A methionine at the very end of the target chain is the most distinctive residue of this binding site, which also includes several leucines, a histidine and some acidic side chains. The target is a Roadblock/LAMTOR2 domain-containing protein from a Xanthomonadales bacterium.

Target sequence: MSEKDLLVELKRVLNDYLGNVSSTESVFIATLDGHLLLDRSRFEHPLGQVSPMAGSVLGISETLASQLLKQTLQDNIVIMDKNILGLFKVQDKEDSLFFGVICDRLVNLGKMITFAKITTKEINKVLDEQNLM

The binder has 68 residues and three helices, the first of which makes most of the contacts.

Starting binder sequence: SSEAEKEKAKYYILRVIISFVRKAGNDPKKKKKVREELREPLKEAIKLAEKNGLYDFASLLKSLLYGN

Predicted structure:
């Protein structure tokens, strides 16, 4: 069974995103409550403060989708003057982790989202292969 | 070495955290059940986090074990 280091494998997955989307400034994995677990960056951002706030944004967006619009939240995209922040649920149901991305504002949005979806699938694959408790 | 110990500790800590959140999600009923199931791993992970100066992880683990 996989005795591969979970930390090493998750770092690889994050590095793969950085390699595929060259305008990416930071990527991270956090709990839904916004606790930062792992991150990689080309450009320093205050991810310790970003992650909890991103968790709140994701939670409010999910409430809007599920409670008011009776839909399942897919992606959360926050467009700012210099950056785009993407928040992508690792699991569609029983949300536990999210993948966060900060890209340059001029990023190709389709590419950002497409590779984010690939990344969440790879995260799940890594977790499914680990000997979790 | 302390760096080798720190990496080994991070590996175990992440396994415990991720195990908890995948099983419990955001459901208070499931959190209570998983908290009991993972009580000893959570306690061990807290000790490892504190021993290795990983205080952000220790804080997270404590919130999982004792609730928010």
């Amino acid at each position: 069974m996989s005795e591969k280091d979970l930390l090493v494998e998750l770092k690889r997955v994050l590095n793969d995103y950085l390699g595929n989307v060259s305008s990416t400034e930071s990527v991270f994995i956090a709990t839904l409550d916004g606790h930062l677990l792992l991150d990689r960056s080309r450009f320093e951002h205050p991810l310790g403060q970003v992650s909890p706030m991103a968790g709140s944004v994701l939670g409010i967006s999910e409430t809007l989708a599920s409670q008011l619009l009776k839909q399942t939240l897919q992606d959360n995209i926050v467009i700012m003057d210099k950056n785009i922040l993407g928040l992508f649920k690792v699991q569609d149901k029983e949300d536990s982790l999210f993948f966060g991305v900060i890209c340059d504002r001029l990023v190709n949005l389709g590419k950002m989202i497409t590779f984010a979806k690939i990344t969440t699938k790879e995260i799940n694959k890594v977790l499914d292969e680990q000997n979790l408790m | 070495s302390s760096e080798a110990e720190k990496e080994k500790a991070k590996y175990y800590i992440l396994r415990v955290i991720i195990s908890f959140v995948r099983k419990a999600g955001n459901d208070p009923k499931k959190k209570k059940k998983v908290r009991e199931e993972l009580r000893e791993p959570l306690k061990e992970a807290i000790k490892l986090a504190e021993k290795n100066g990983l205080y952000d992880f220790a804080s997270l683990l404590k919130s999982l074990l004792y609730g928010n």

All structures and binding effects described here are computed, and none is measured. Each design mutates the incumbent, the best binder so far, and is compared with it. Mutations carry forward only when a design becomes the incumbent.

## Design 1: L14E

Binder Leu14, in helix 1, rests against target Leu7 and Leu37. The predicted effect of L14E on binding is strongly unfavorable. No reliable bound structure emerges, probably because a carboxylate is costly to bury between two leucines.

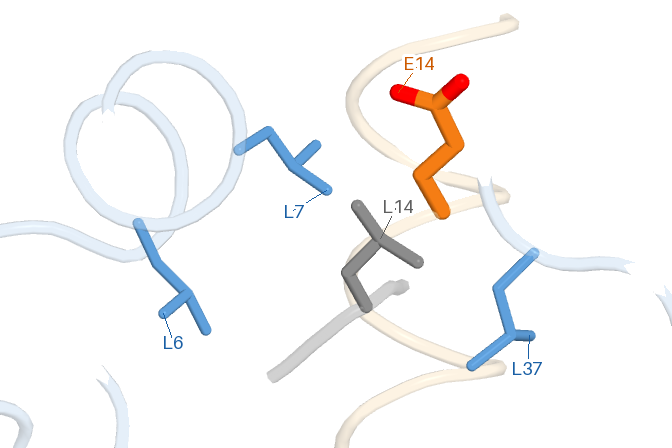
L14E near target Leu6, Leu7 and Leu37, with the old side chain gray, the new one orange and target residues blue. Here and below, any dashes link polar atoms that lie close in one sampled model; a bond that most other predictions lack is treated as absent in the text.

## Design 2: R22A

Binder Arg22, further along helix 1, lies against target Leu127 and forms a salt bridge with Asp128. R22A is predicted to weaken binding. Alanine only grazes target Ser96, Leu132 and Met133, and presumably cannot replace either the charge or the reach of arginine.

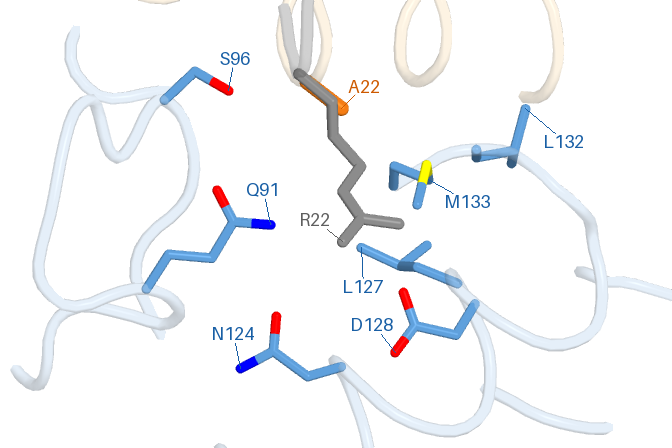
R22A with target Ser96, Leu127, Asp128, Leu132 and Met133.

## Design 3: Y11H+R22N

Binder Tyr11, in helix 1, contacts target Asp5 and Leu6, while Arg22 engages target Leu127 and Asp128. One would expect Y11H+R22N to bind more weakly than the incumbent. Histidine keeps both neighbors and hydrogen-bonds to Asp5, but asparagine hardly reaches the target. The missing salt bridge is a plausible cause, though the two mutations are not separated.

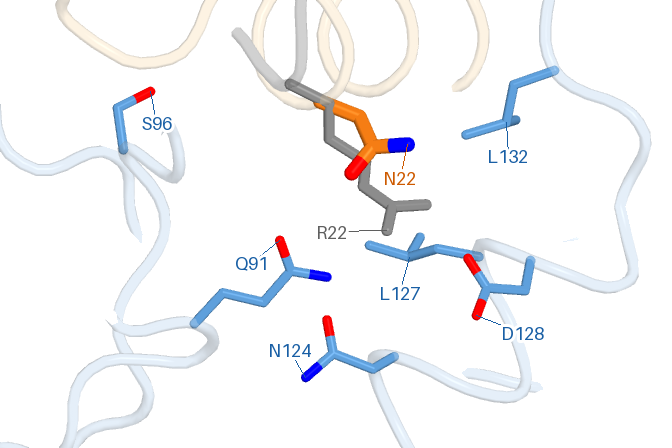
R22N with target Leu127, Asp128 and Leu132.

## Design 4: L60Y

Binder Leu60, in helix 3, leans on target His35. The computed effect of L60Y on binding is strongly favorable, and this design becomes the incumbent. Tyrosine lies against target Thr31, Asp33 and His35 and hydrogen-bonds to the first two. A ring tipped with a hydroxyl appears to suit this polar patch, offering both a broad surface and bonds that leucine cannot make.

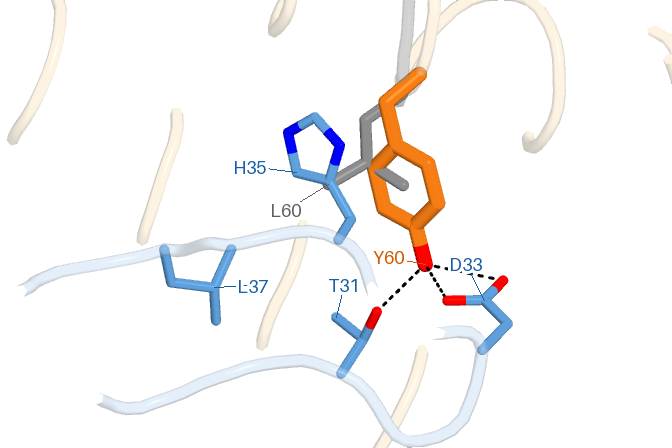
L60Y with target Thr31, Asp33, His35 and Leu37.

## Design 5: I17Y

Binder Ile17, in helix 1, touches target Leu37. In the calculations, I17Y weakens binding greatly. The ring also reaches target Thr31 and His35, but binder Tyr60 loses its hydrogen bond to Thr31. The two tyrosines may compete for one patch, so that new contacts come at the expense of existing ones.

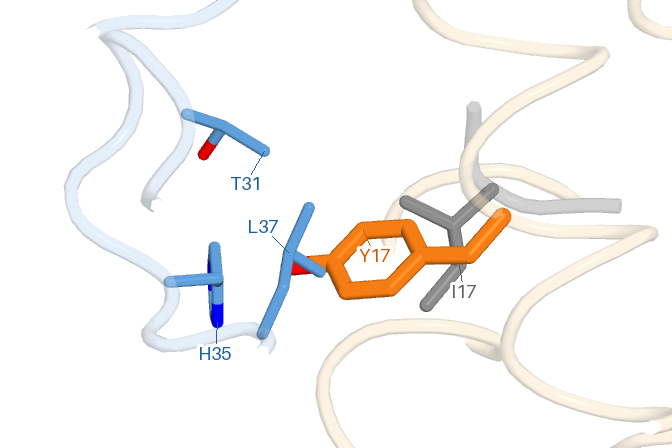
I17Y with target Thr31, His35 and Leu37.

## Design 6: D56T

Binder Asp56, in helix 3, just brushes target His35. The D56T variant is expected to bind about as tightly as the incumbent, which stays. Threonine makes the same marginal contact, suggesting that this position contributes little.

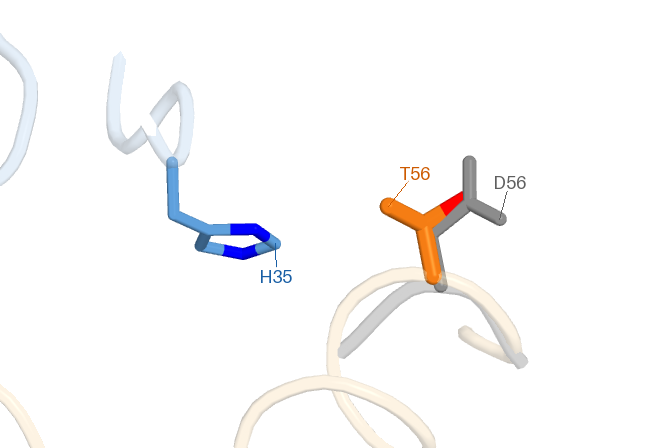
D56T with target His35.

## Design 7: V16L

Binder Val16, in helix 1, sits against the target's terminal Met133. The modelled effect of V16L on binding is unfavorable. Leucine makes no lasting target contact, and binder Tyr12 and Ser19 also lose hold of Met133. The longer side chain seems to disturb the niche that receives the target's tail.

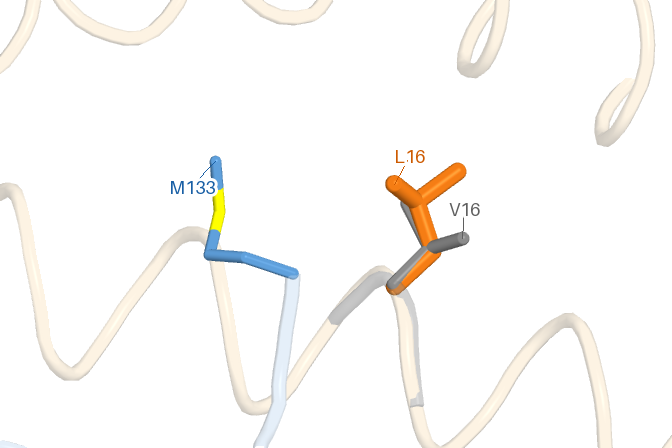
V16L with target Met133.

## Design 8: R22Y

Binder Arg22 still meets target Leu127 and pairs with Asp128. R22Y is predicted to reduce affinity. Tyrosine contacts target Gln91, Leu127 and Leu132 and hydrogen-bonds to Asn124 and Asp128. These neutral interactions apparently do not make up for the charge pair.

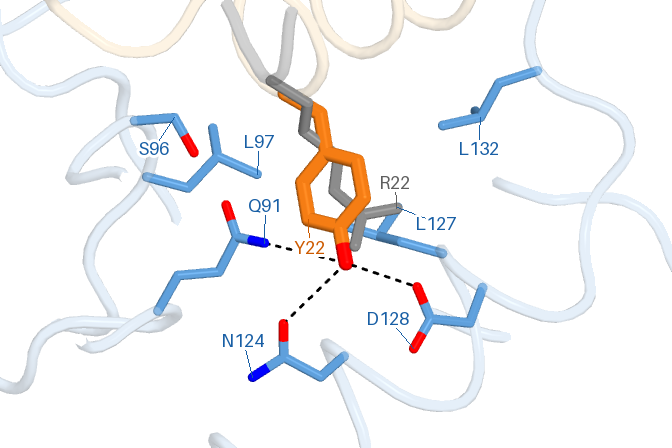
R22Y with target Gln91, Asn124, Leu127, Asp128 and Leu132.

## Design 9: I18W+R22Q

Binder Ile18, in helix 1, nestles among target Leu37, Leu97 and Leu127, a turn away from the bridge between Arg22 and target Asp128. One would expect I18W+R22Q to bind far more weakly. The complex cannot be modelled with confidence. Tryptophan may overfill the leucine cluster while glutamine removes a charge, but their shares of the loss are unknown.

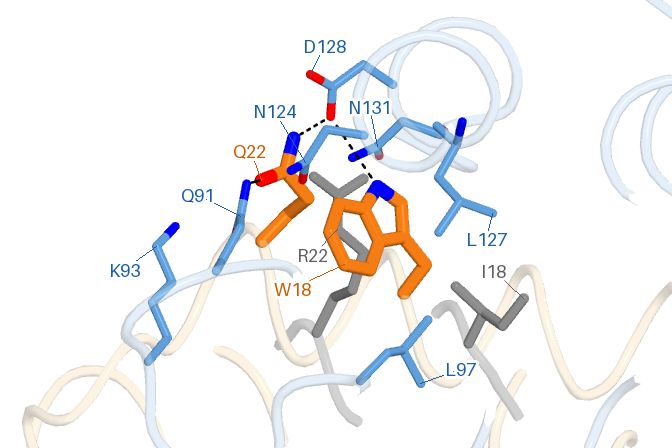
I18W+R22Q with target Leu97, Leu127 and Asp128.

## Design 10: F57D

Binder Phe57, in helix 3, lies against target His35 and Leu37. The predicted effect of F57D on binding is favorable, and it joins L60Y in the incumbent. Aspartate hydrogen-bonds to His35, which may prefer a polar partner here. Binder Arg22 also gains a salt bridge to target Asp92, while contacts with target Leu97 are lost, so a shift in seating could contribute.

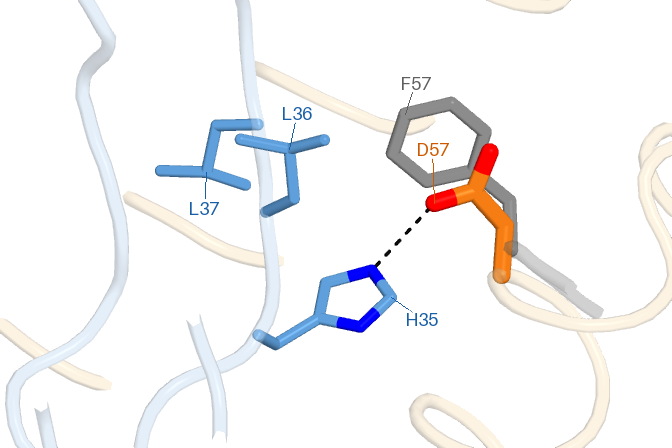
F57D with target His35, Leu36 and Leu37.

## Design 11: V21I+R22G

In helix 1, binder Val21 touches target Thr31 and Ser96, and Arg22 now engages target Asp92, Asp128 and Leu127. In the calculations, V21I+R22G weakens binding. Isoleucine keeps valine's partners, whereas glycine gives up both salt bridges and may loosen the helix. That is a likely explanation, although V21I is not tested alone.

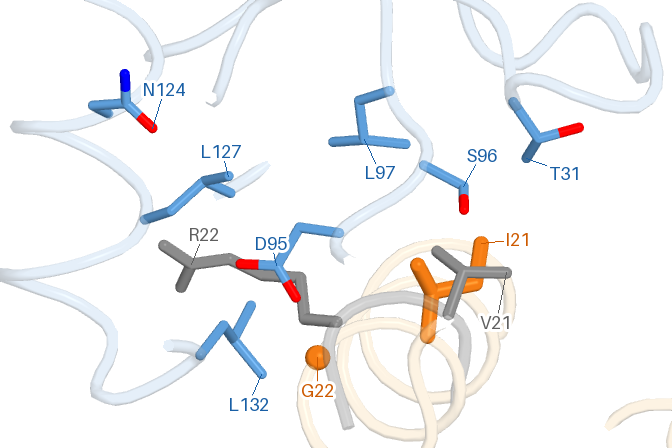
V21I+R22G with target Thr31, Ser96 and Leu127.

## Design 12: R22F

Phenylalanine replaces binder Arg22, the partner of target Asp92, Asp128 and Leu127. The R22F variant is expected to bind less tightly than the incumbent. The ring settles against target Gln91, Leu97, Leu127 and Leu132 but cannot pair with either aspartate. As with tyrosine, extra packing seems a poor trade for positive charge.

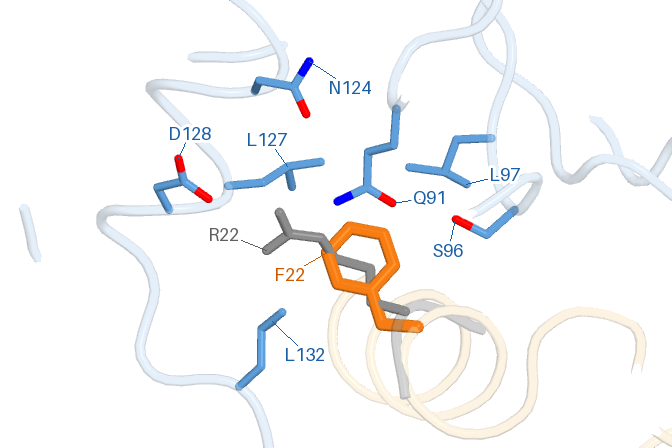
R22F with target Gln91, Leu97, Leu127, Asp128 and Leu132.

## Design 13: Y11T+A45G

Binder Tyr11 rests on target Leu6, while Ala45, in binder helix 2, has no persistent target contact. The computed effect of Y11T+A45G on binding is favorable, and both mutations enter the incumbent. Threonine only skims target Asp5, Leu6 and Leu7, and glycine stays out of the interface, so their own contacts do not explain the gain. Elsewhere, hydrogen bonds appear from binder Lys10 to the backbone of target Leu37 and from binder Arg15 to target Gln130. Neither mutation can be credited alone.

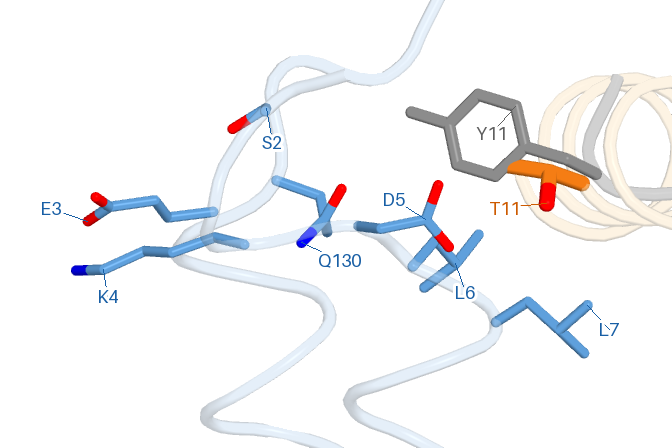
Y11T with target Asp5, Leu6, Leu7 and Gln130.

## Design 14: E7D+R15K

In helix 1, binder Glu7 forms a salt bridge with target Lys11. Binder Arg15 touches target Leu6 and Leu132 and hydrogen-bonds to Gln130 and the Asn131 backbone. E7D+R15K is predicted to leave binding about the same and is not kept. Aspartate now touches target Leu7, and lysine retains only Leu132. The lost polar bonds may be worth little, perhaps because water competes for them.

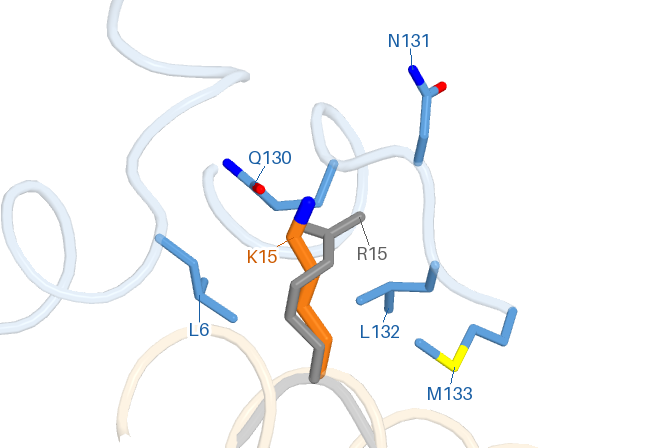
R15K with target Leu6, Gln130, Asn131 and Leu132.

## Design 15: K30R

Binder Lys30, in helix 2, pairs with target Glu94. One would expect K30R to bind about as tightly as the incumbent, so lysine stays. Arginine makes the same salt bridge, suggesting that either positive side chain serves.

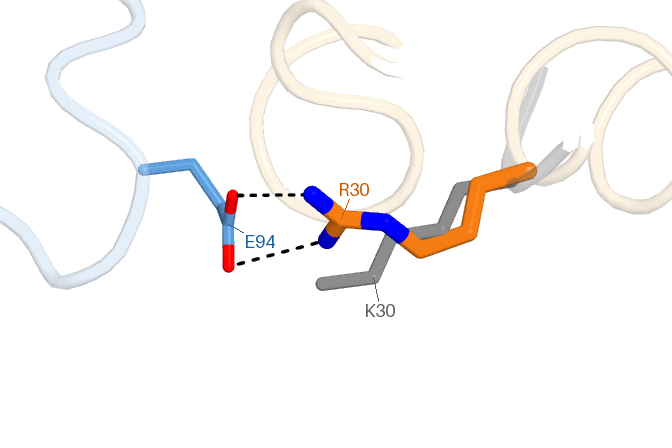
K30R with target Glu94.

## Design 16: R15K

Binder Arg15, with its contacts to target Leu6, Gln130, Asn131 and Leu132, now changes alone. The modelled effect of R15K on binding is essentially null, and the incumbent stands. Lysine keeps only the Leu6 contact, which implies that arginine's hydrogen bonds are dispensable.

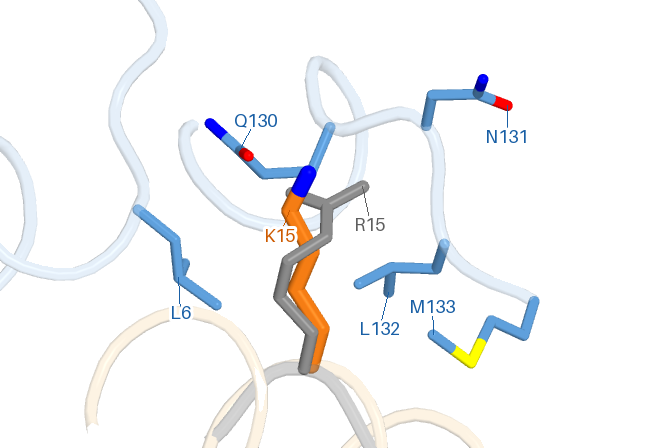
R15K with target Leu6 and Gln130 through Met133.

## Design 17: R15Q+P41A

Binder Arg15 spans target Leu6 and the target's tail, and binder Pro41, in helix 2, touches target Met133. In the calculations, R15Q+P41A leaves binding roughly unchanged, and it is not carried forward. Glutamine still meets target Leu6 and Leu132, and alanine meets Met133. Preserving that packing may be enough, even without a charge at binder position 15.

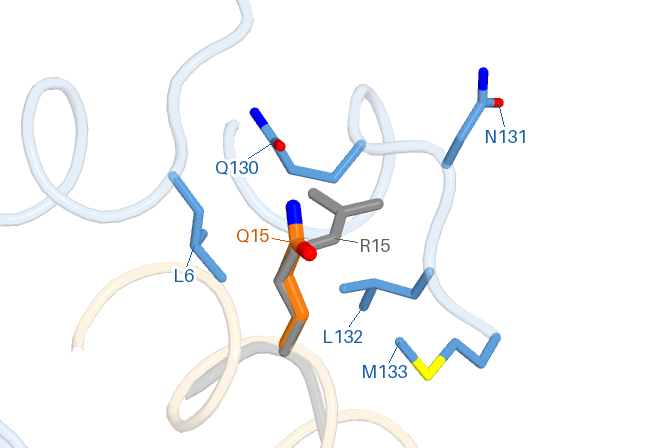
R15Q with target Leu6, Gln130, Asn131 and Leu132.

## Design 18: V16F+I17V

Binder Val16 and Ile17 contact target Met133 and Leu37, respectively. The V16F+I17V variant is expected to bind much more weakly. Val17 keeps its partner, but Phe16 finds no stable one, and binder Tyr12 loses Met133. The resemblance to V16L points to excess bulk at position 16, though I17V may share the cost.

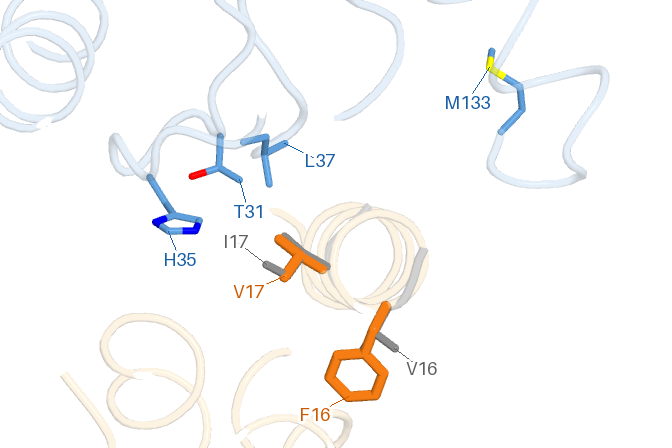
V16F+I17V with target Thr31, His35, Leu37 and Met133.

## Design 19: I17F+D57G

Binder Ile17 sits on target Leu37, and binder Asp57 hydrogen-bonds to target His35. The predicted effect of I17F+D57G on binding is strongly unfavorable. Phenylalanine touches His35 and Leu37, glycine loses the hydrogen bond, and binder Tyr60 no longer bonds to target Thr31. Crowding like that suspected for I17Y could be responsible, as could the removal of aspartate.

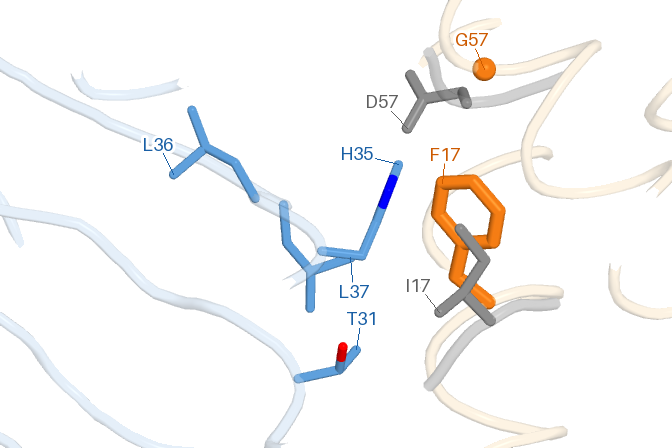
I17F+D57G with target Thr31, His35, Leu36 and Leu37.

## What the target wants

The best binder is design 13, which carries Y11T+A45G+F57D+L60Y and is predicted to bind far better than the start, with a confidently modelled interface.

Final binder sequence: SSEAEKEKAKTYILRVIISFVRKAGNDPKKKKKVREELREPLKEGIKLAEKNGLYDDASYLKSLLYGN

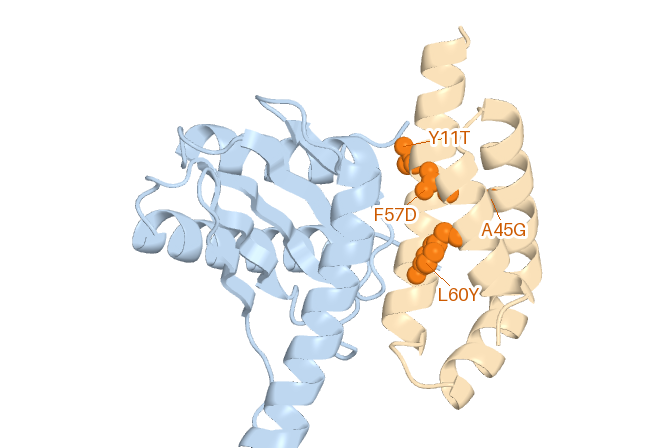
The final complex, with the target pale blue, the binder pale orange and side chains that differ from the start as orange spheres.

The predictions favor an aliphatic face on binder helix 1, with Leu14, Ile17 and Ile18 against target Leu7, Leu37 and Leu127. They favor arginine at binder position 22, pairing with target Asp92 and Asp128, and a compact Val16 that helps binder Tyr12, Ser19 and Pro41 hold target Met133. On helix 3 they prefer hydrogen-bonding side chains: Tyr60 for target Thr31 and Asp33, and Asp57 for target His35.

Binder positions 7, 15, 30, 41 and 56 tolerate the substitutions tried, and Thr11 and Gly45 are supported only as a pair. The predictions argue against a negative charge at binder position 14, larger residues at 16, aromatic rings at 17, neutral replacements at 22 and, less certainly, tryptophan at 18. They favor added contacts that match the local chemistry and leave the key existing interactions intact.